# Nanobody substitutions against a BrnT family toxin

Target, a BrnT family toxin: MFEWDEEKNRSNIRKHGVGFQTAIRIFEGAVLSWVDERAAYGETRYHSIGQIEGIVFLAVIHTDRAGRTRIISARPANRRERKRYDEEIRKRTEP

Starting nanobody (numbered sequentially along the chain, as is the target): QVQLVESGGGLVQSGDSLRLSCTASGRSIIDLGMGWYRQAPGKRRELVADILGSSVTLYADSVKGRFTISRDNTKDTVYLQMNSLKPEDTAVYYCNADEEETDDEYWGKGTQVTVSS

The two are predicted to dock like this:
């Protein structure tokens, strides 16, 4: 169950070329996630790396609100994030 | 433009500890992925430790349990705490960073660590 601020979604599309409806698709597969501790947000935020259709890697910032996943921002994943995702997923699928 | 400066290297005895520091100048490290690599004479450069955010770490098998990577965004510094050093840890240690949004990559000049038996 996903939600977002539509004005933030429009801003995210202008800045990164990524819409939140597209971004939520990373949660259909494996994700690499960690808590975003860069600031005191008044809520727990998560940084998640995932891929869509095995081709596009996205980095998504999100939080939990009453059992829903609220999307805060999304962008293309960078090289370090993609490499780390590949290594973590490979480790999970190795004997 | 980001410049990375490593410090803390030196000559130590087997079993000693060292703490390497890498300080960024030109901008904050809050939006940088950070890591440490090393290159011993006659060998390829290898990943030692990597950190995403403040808590997602990866270590080379040869250093797990002995080395710890951490970052202090208020000082624009990433650290490598190296405990129980061995002669095989002798290498030039390089700080590496990349920008989250532009994927620009930066390398420091390196700092020598020499561990005598």
């Amino acid at each position: 169950m996903f939600e977002w601020d539509e004005e933030k979604n429009r801003s995210n599309i202008r800045k990164h070329g990524v819409g939140f409806q597209t971004a939520i698709r990373i949660f259909e597969g494996a994700v690499l996630s960690w808590v975003d501790e860069r600031a005191a947000y008044g809520e727990t935020r998560y940084h998640s790396i995932g891929q869509i259709e095995g081709i596009v890697f996205l980095a998504v910032i999100h939080t939990d609100r009453a059992g829903r996943t609220r999307i805060i921002s999304a962008r293309p994943a960078n090289r370090r994030e993609r490499k780390r995702y590949d290594e973590e997923i490979r480790k999970r699928t190795e004997p | 433009q980001v410049q990375l400066v490593e410090s803390g290297g030196g000559l130590v005895q087997s079993g000693d500890s060292l703490r390497l520091s890498c300080t960024a100048s030109g901008r904050s490290i809050i939006d940088l992925g950070m890591g440490w690599y090393r290159q011993a004479p006659g060998k390829r450069r290898e990943l030692v430790a990597d950190i995403l955010g403040s808590s997602v770490t990866l270590y080379a098998d040869s250093v797990k349990g002995r080395f710890t990577i951490s970052r202090d965004n208020t000082k624009d510094t990433v650290y490598l705490q190296m405990n129980s050093l061995k002669p095989e840890d002798t290498a030039v240690y390089y700080c590496n960073a990349d920008e989250e949004e532009t994927d620009d990559e930066y390398w420091g000049k390196g700092t020598q660590v020499t561990v005598s038996s």

All structures and binding outcomes here are computational predictions, and none comes from an experiment.

## 1. G33S

With G33S, the binder's predicted association with the target deteriorates. G33, in CDR1, only grazes target R80, and the serine variant cannot be placed reliably on the target. Glycine may leave room or allow a backbone shape that serine does not. The starting design remains the parent.

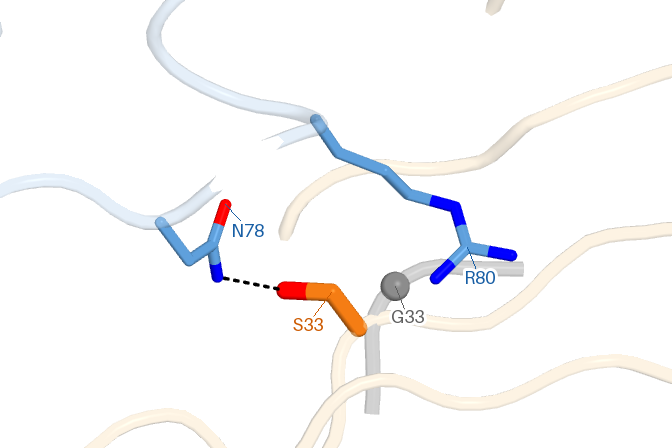
G33S near target N78 and R80, with the old side chain gray, the new one orange and target residues blue. These views use one predicted model apiece and draw its polar contacts as dashes; the text goes by what most predictions agree on, which may be fewer bonds.

## 2. L52D

L52D brings a loss in predicted complex formation and is dropped. In CDR2, L52 lies against target W34, R80 and R84, whereas the variant has no dependable binding geometry. Nearby arginines might seem to invite an acid, but their stems and the tryptophan ring offer a nonpolar surface that probably suits leucine better.

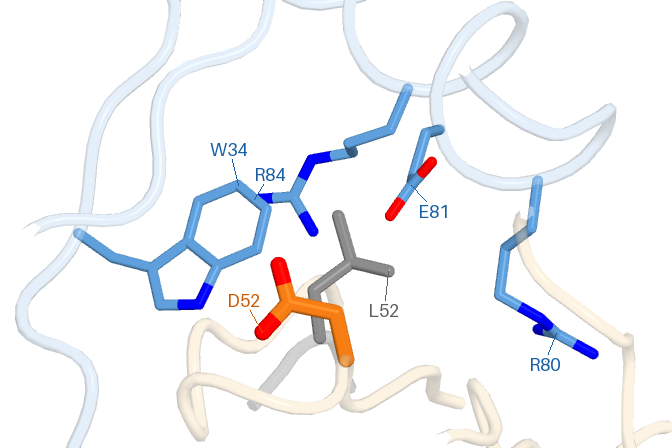
L52D, laid onto the parent's pose, with target W34, R80, E81 and R84.

## 3. L52W

Think of L52W as a downgrade to predicted binding. Tryptophan keeps the position hydrophobic, yet the model again settles on no trustworthy complex. The space leucine fills among target W34, R80 and R84 may be too small for an indole, suggesting that shape matters along with hydrophobicity. L52 stays.

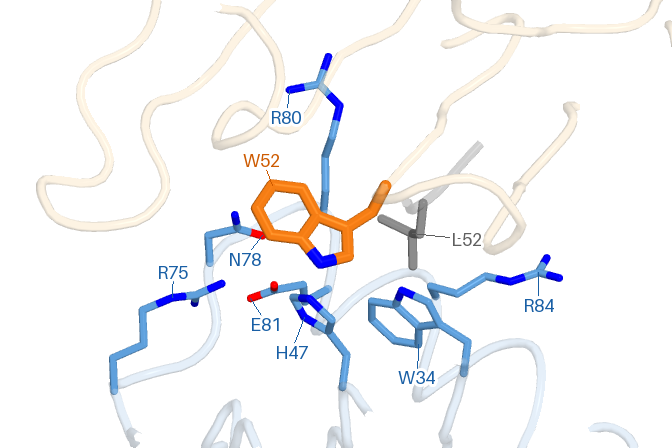
L52W among target residues including W34, R80, E81 and R84.

## 4. L58I

The L58I variant's modelled grip on the target is looser than the parent's. L58, in CDR2, rests against R84 on a target helix, and with isoleucine the binder's placement becomes uncertain. The two side chains are isomers, so branching nearer the backbone may be the difficulty. The parent is unchanged.

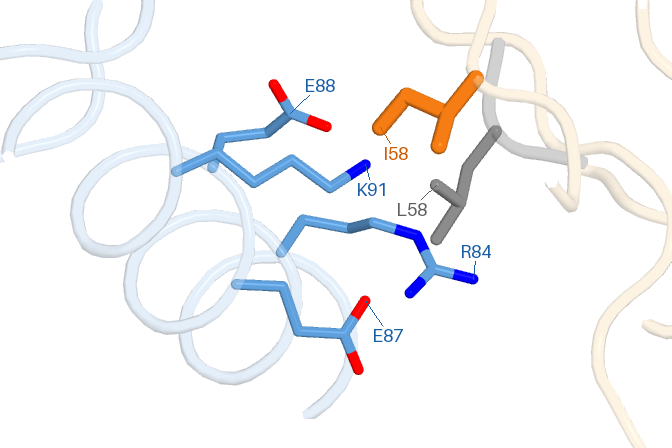
L58I beside target R84, E87, E88 and K91.

## 5. D103I

With D103I, association is predicted to weaken, and the substitution is set aside. D103, in CDR3, touches target N78 and R79, hydrogen-bonds to the R79 backbone and forms a salt bridge with R82. Isoleucine can supply neither polar interaction, which plausibly explains why no convincing complex emerges.

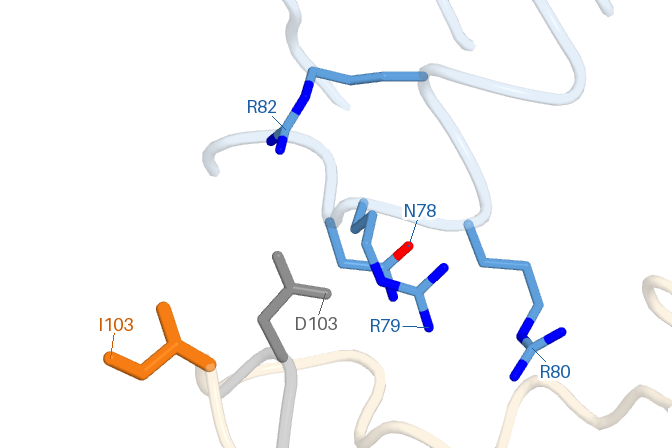
D103I with target N78, R79, R80 and R82.

## 6. G33I

The computed consequence of G33I is poorer complex formation. Where glycine just brushes target R80, isoleucine adds a bulky branched group, and the binding arrangement is left unresolved. Since both a small polar and a larger nonpolar replacement fare badly, this position probably has little tolerance for a side chain. G33 stays.

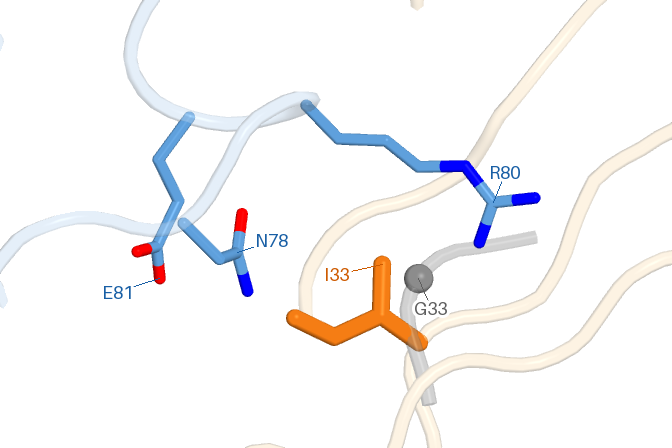
G33I near target N78, R80 and E81.

## 7. D50L

D50L counts as a downgrade in predicted binding and is not kept. D50, in CDR2, sits against target R80 and forms a salt bridge with it. The leucine variant yields no reliable docked structure. Its side chain is similarly branched but uncharged, so the likely cost is leaving the arginine without this acidic partner.

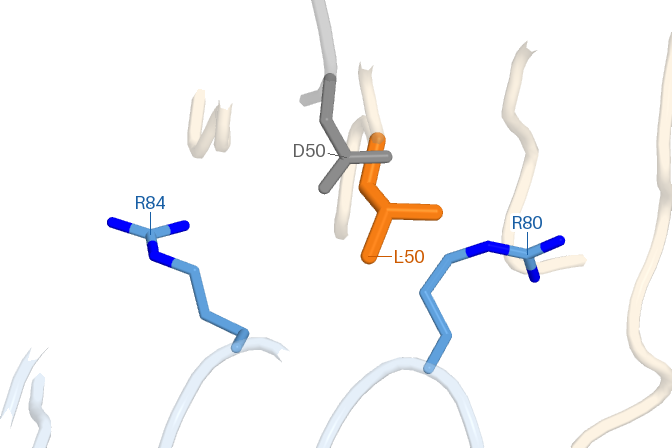
D50L facing target R80 and R84.

## 8. I30L

The I30L variant is predicted to grip the target more tightly. In CDR1, I30 contacts only target R38, while L30 lies along both E37 and R38 in that loop. Elsewhere, binder D50 gains a salt bridge with target R84, and target E37 gains hydrogen bonds from the binder's S54 backbone and framework N73.

Moving the branch point outward seems to fit the loop better and may let the wider interface settle. This variant becomes the parent.

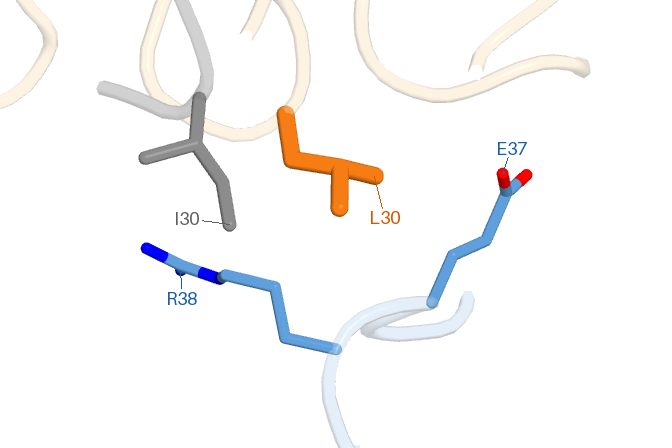
I30L against target E37 and R38.

## 9. E100L

With E100L, predicted association improves. E100, in CDR3, forms salt bridges with target R38 and R75 and a backbone hydrogen bond to N78, but it also sits close to the like charge of target E81. L100 gives up the salt bridges, rests against E81 and hydrogen-bonds through its backbone to R75. Binder D98 gains a hydrogen bond to target N78, and binder E101 comes to lie against R75.

Replacing repulsion with a well-fitting neutral contact apparently outweighs the lost charge pairs. The new parent carries I30L and E100L.

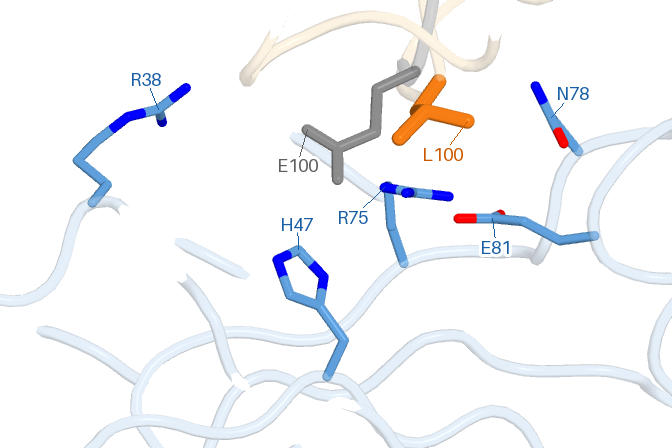
E100L among target R38, H47, R75, N78 and E81.

## 10. L58Y

L58Y gives a large gain in predicted complex formation. In the current parent, L58 touches target R84 and E87, and tyrosine keeps the same partners. Binder L52 adds contact with target E81, V56 with R84, and E101 forms a salt bridge with K15, while the hydrogen bond from the binder's T57 backbone to R84 disappears.

A flat aromatic ring can cover an arginine's stem and interact favorably with its charged end. That may contribute here, alongside the adjustments elsewhere. L58Y joins I30L and E100L in the parent.

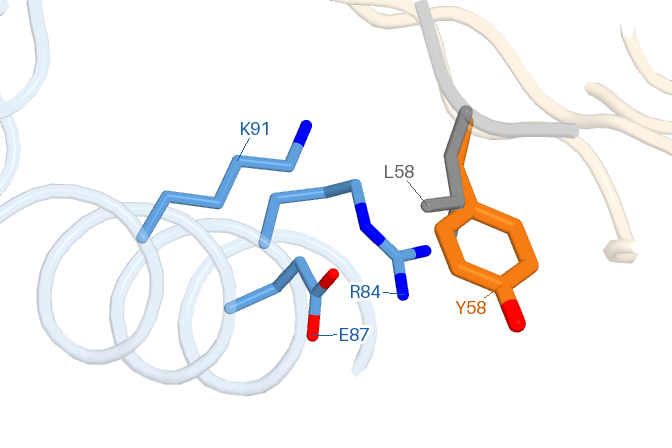
L58Y beside target R84, E87 and K91.

## 11. Y58M

Think of Y58M as a major downgrade to computed binding. Methionine still reaches target R84 and E87, and the backbone of binder L100 even adds a hydrogen bond to target N78, so the contacts alone do not explain the drop. With leucine and isoleucine also compared, the broad, rigid ring looks more useful here than an aliphatic chain. Y58 stays.

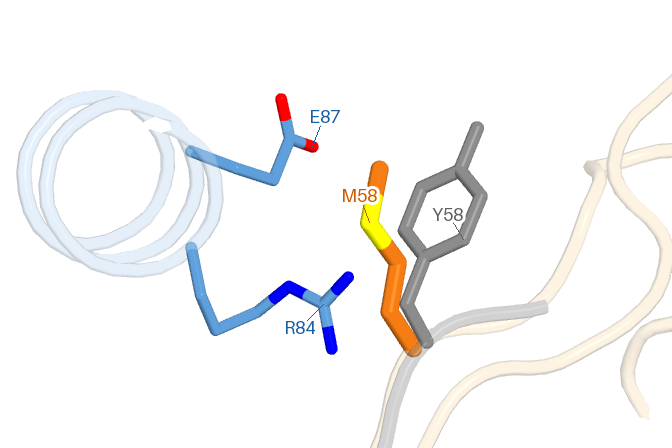
Y58M beside target R84 and E87.

## 12. D98S

The D98S variant's predicted grip is much looser. D98, in CDR3, hydrogen-bonds to target N78 and nestles against R80 in a salt bridge, whereas serine offers only a hydrogen bond to R80. New backbone hydrogen bonds join binder G33 to R80 and binder L100 to N78. However, binder E99 loses its backbone bond to N78, and L100 comes away from target E81.

Neutral hydrogen bonds appear to be a poor substitute for a carboxylate at R80. The parent keeps D98.

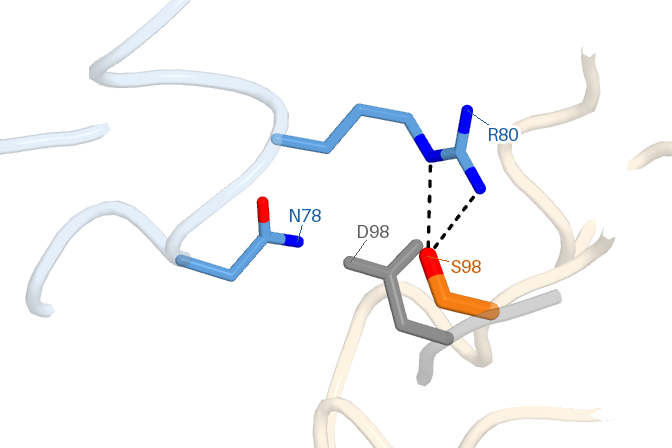
D98S with target N78 and R80.

## 13. D98H

With D98H, modelled association deteriorates sharply, and the variant is discarded. No credible complex is found to replace the one in which aspartate engages target N78 and R80. Histidine can form hydrogen bonds, but it is bulkier and, like serine, lacks the negative charge that this site seems to need.

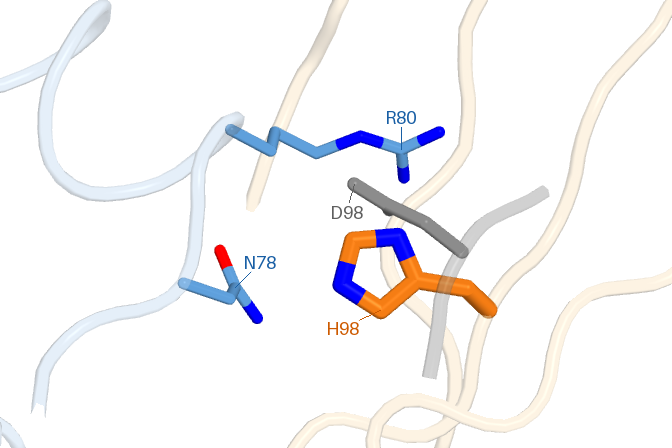
D98H with target N78 and R80.

## 14. L100M

L100M results in a predicted loss in complex formation. Methionine preserves the backbone hydrogen bond to target R75 but touches target H47 instead of E81. Binder V56 loses contact with target R84, D98 loses its hydrogen bond to N78, and D103 also moves off N78. The longer, flexible chain may seat the loop less well than leucine, which is retained.

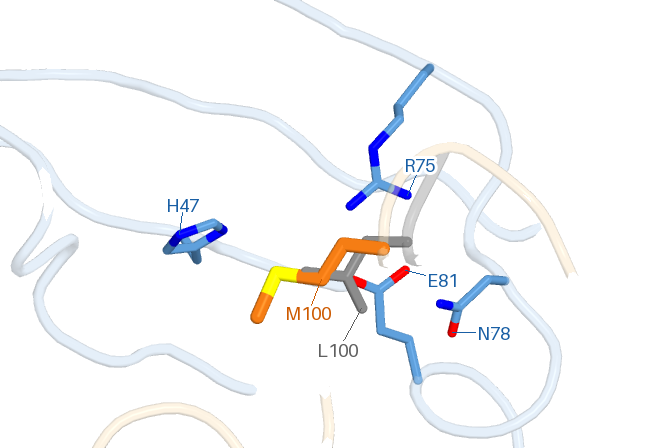
L100M among target H47, R75, N78 and E81.

## 15. L100I

L100I amounts to a steep downgrade in predicted binding. The I100 backbone hydrogen-bonds to both target R75 and N78, but leucine's contact with E81 is gone, as is the bond from binder D98 to N78. Isoleucine and methionine are both uncharged and both miss E81, so leucine's advantage over glutamate probably involves its particular shape as well as charge removal. L100 stays.

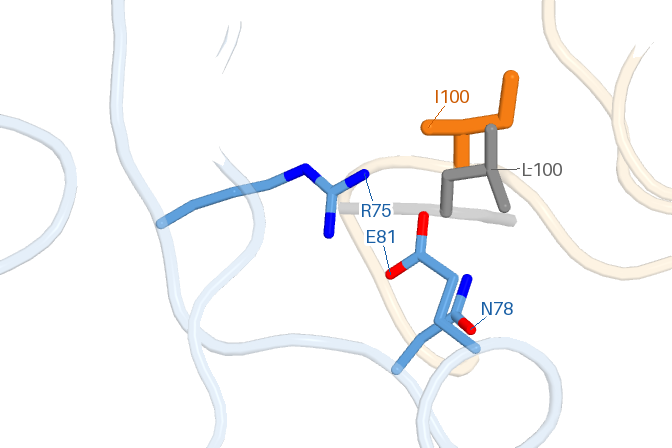
L100I near target R75, N78 and E81.

## 16. D50W

The D50W variant is expected to hold the target far more loosely. In this parent, D50 lies against target R80 and R84 and forms salt bridges with both. With tryptophan, the model cannot position the binder with any certainty. Aromatic rings can pair with arginine, but this one removes the charge, as leucine does, and may also crowd the site. D50 is kept.

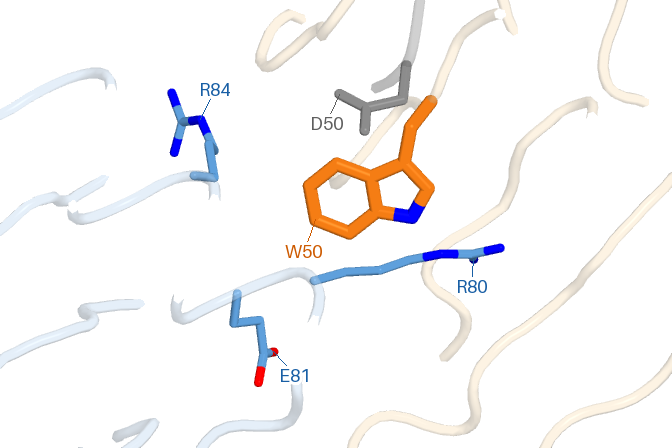
D50W facing target R80, E81 and R84.

## 17. E99D

With E99D, predicted association holds about level. E99, in CDR3, hydrogen-bonds to target N78 through its backbone. D99 makes only glancing contact there, while binder D103 picks up a hydrogen bond to N78. The charge is preserved and the original bond does not use the side chain, which may explain why shortening it matters little. With no clear gain, the parent stands.

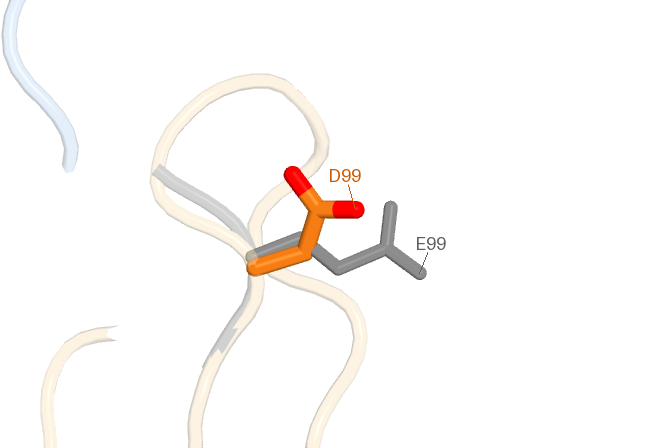
E99D, with no target residue close enough to be drawn.

## 18. L52M

The computed effect of L52M on complex formation is a large loss. Methionine touches the same target residues as leucine: W34, R80, E81 and R84. Binder G33 gains a backbone hydrogen bond to R80 and binder E105 a salt bridge with target R79, while binder L100 loses contact with E81.

These changes do not readily account for so large a drop. Together with the aspartate and tryptophan results, it suggests a site closely matched to leucine's compact, branched form. L52 stays.

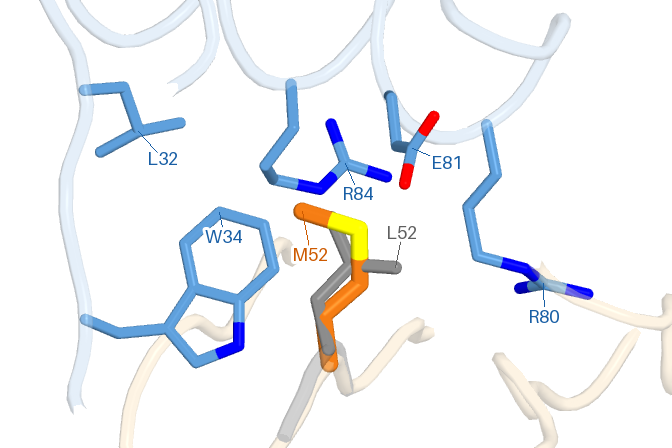
L52M among target L32, W34, R80, E81 and R84.

## 19. L30V

Think of L30V as a step down in predicted binding. In the parent, L30 lies along target E37 and R38 and makes a backbone hydrogen bond to R38. Valine keeps only its contact against R38, much like the original isoleucine. Both branch next to the backbone and seem unable to cover the loop as leucine does. L30 is retained.

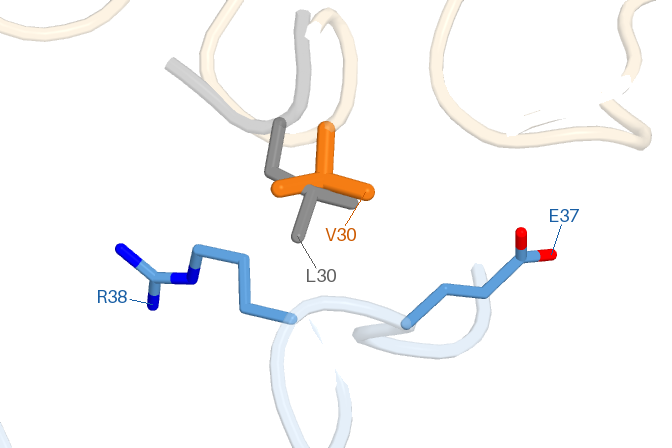
L30V near target E37 and R38.

## The resulting design

The best design combines I30L, E100L and L58Y. Its predicted binding is far better than the starting nanobody's, although the modelled interface is only moderately confident.

Final sequence: QVQLVESGGGLVQSGDSLRLSCTASGRSILDLGMGWYRQAPGKRRELVADILGSSVTYYADSVKGRFTISRDNTKDTVYLQMNSLKPEDTAVYYCNADELETDDEYWGKGTQVTVSS

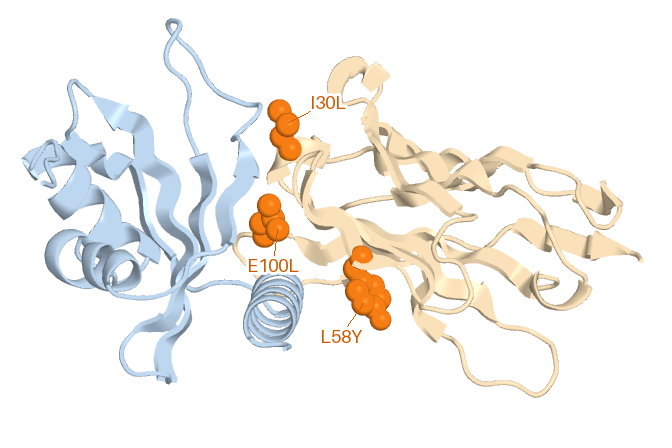
The whole final complex, with the target pale blue, the binder pale orange and side chains that differ from the start as orange spheres.

## What this target wants from a binder

The predictions favor acidic side chains facing the target's arginine-rich helix. Binder D50 pairs with R80 and R84, and D98 pairs with R80 while hydrogen-bonding to N78. D103 meets the backbone of target R79. Every replacement tried at these positions removes the charge and lowers predicted binding.

Around those charges, the models favor closely fitted shapes: leucine at binder position 52 against target W34 and the helix, tyrosine at 58 over R84 and E87, leucine at 30 along E37 and R38, and leucine at 100 against E81. Position 33 does best left as glycine, while 99 accepts either acid. Binder D31, S54, V56, N73, N96 and E101 also make contacts, but their preferences are untested.

The predictions argue against an acid at 52 or beside target E81 at 100, against tryptophan at 50 or 52, and against treating hydrophobic residues as interchangeable. Isoleucine, valine and methionine each fall short of the favored leucine or tyrosine wherever they are tried, sometimes while touching the very same target residues.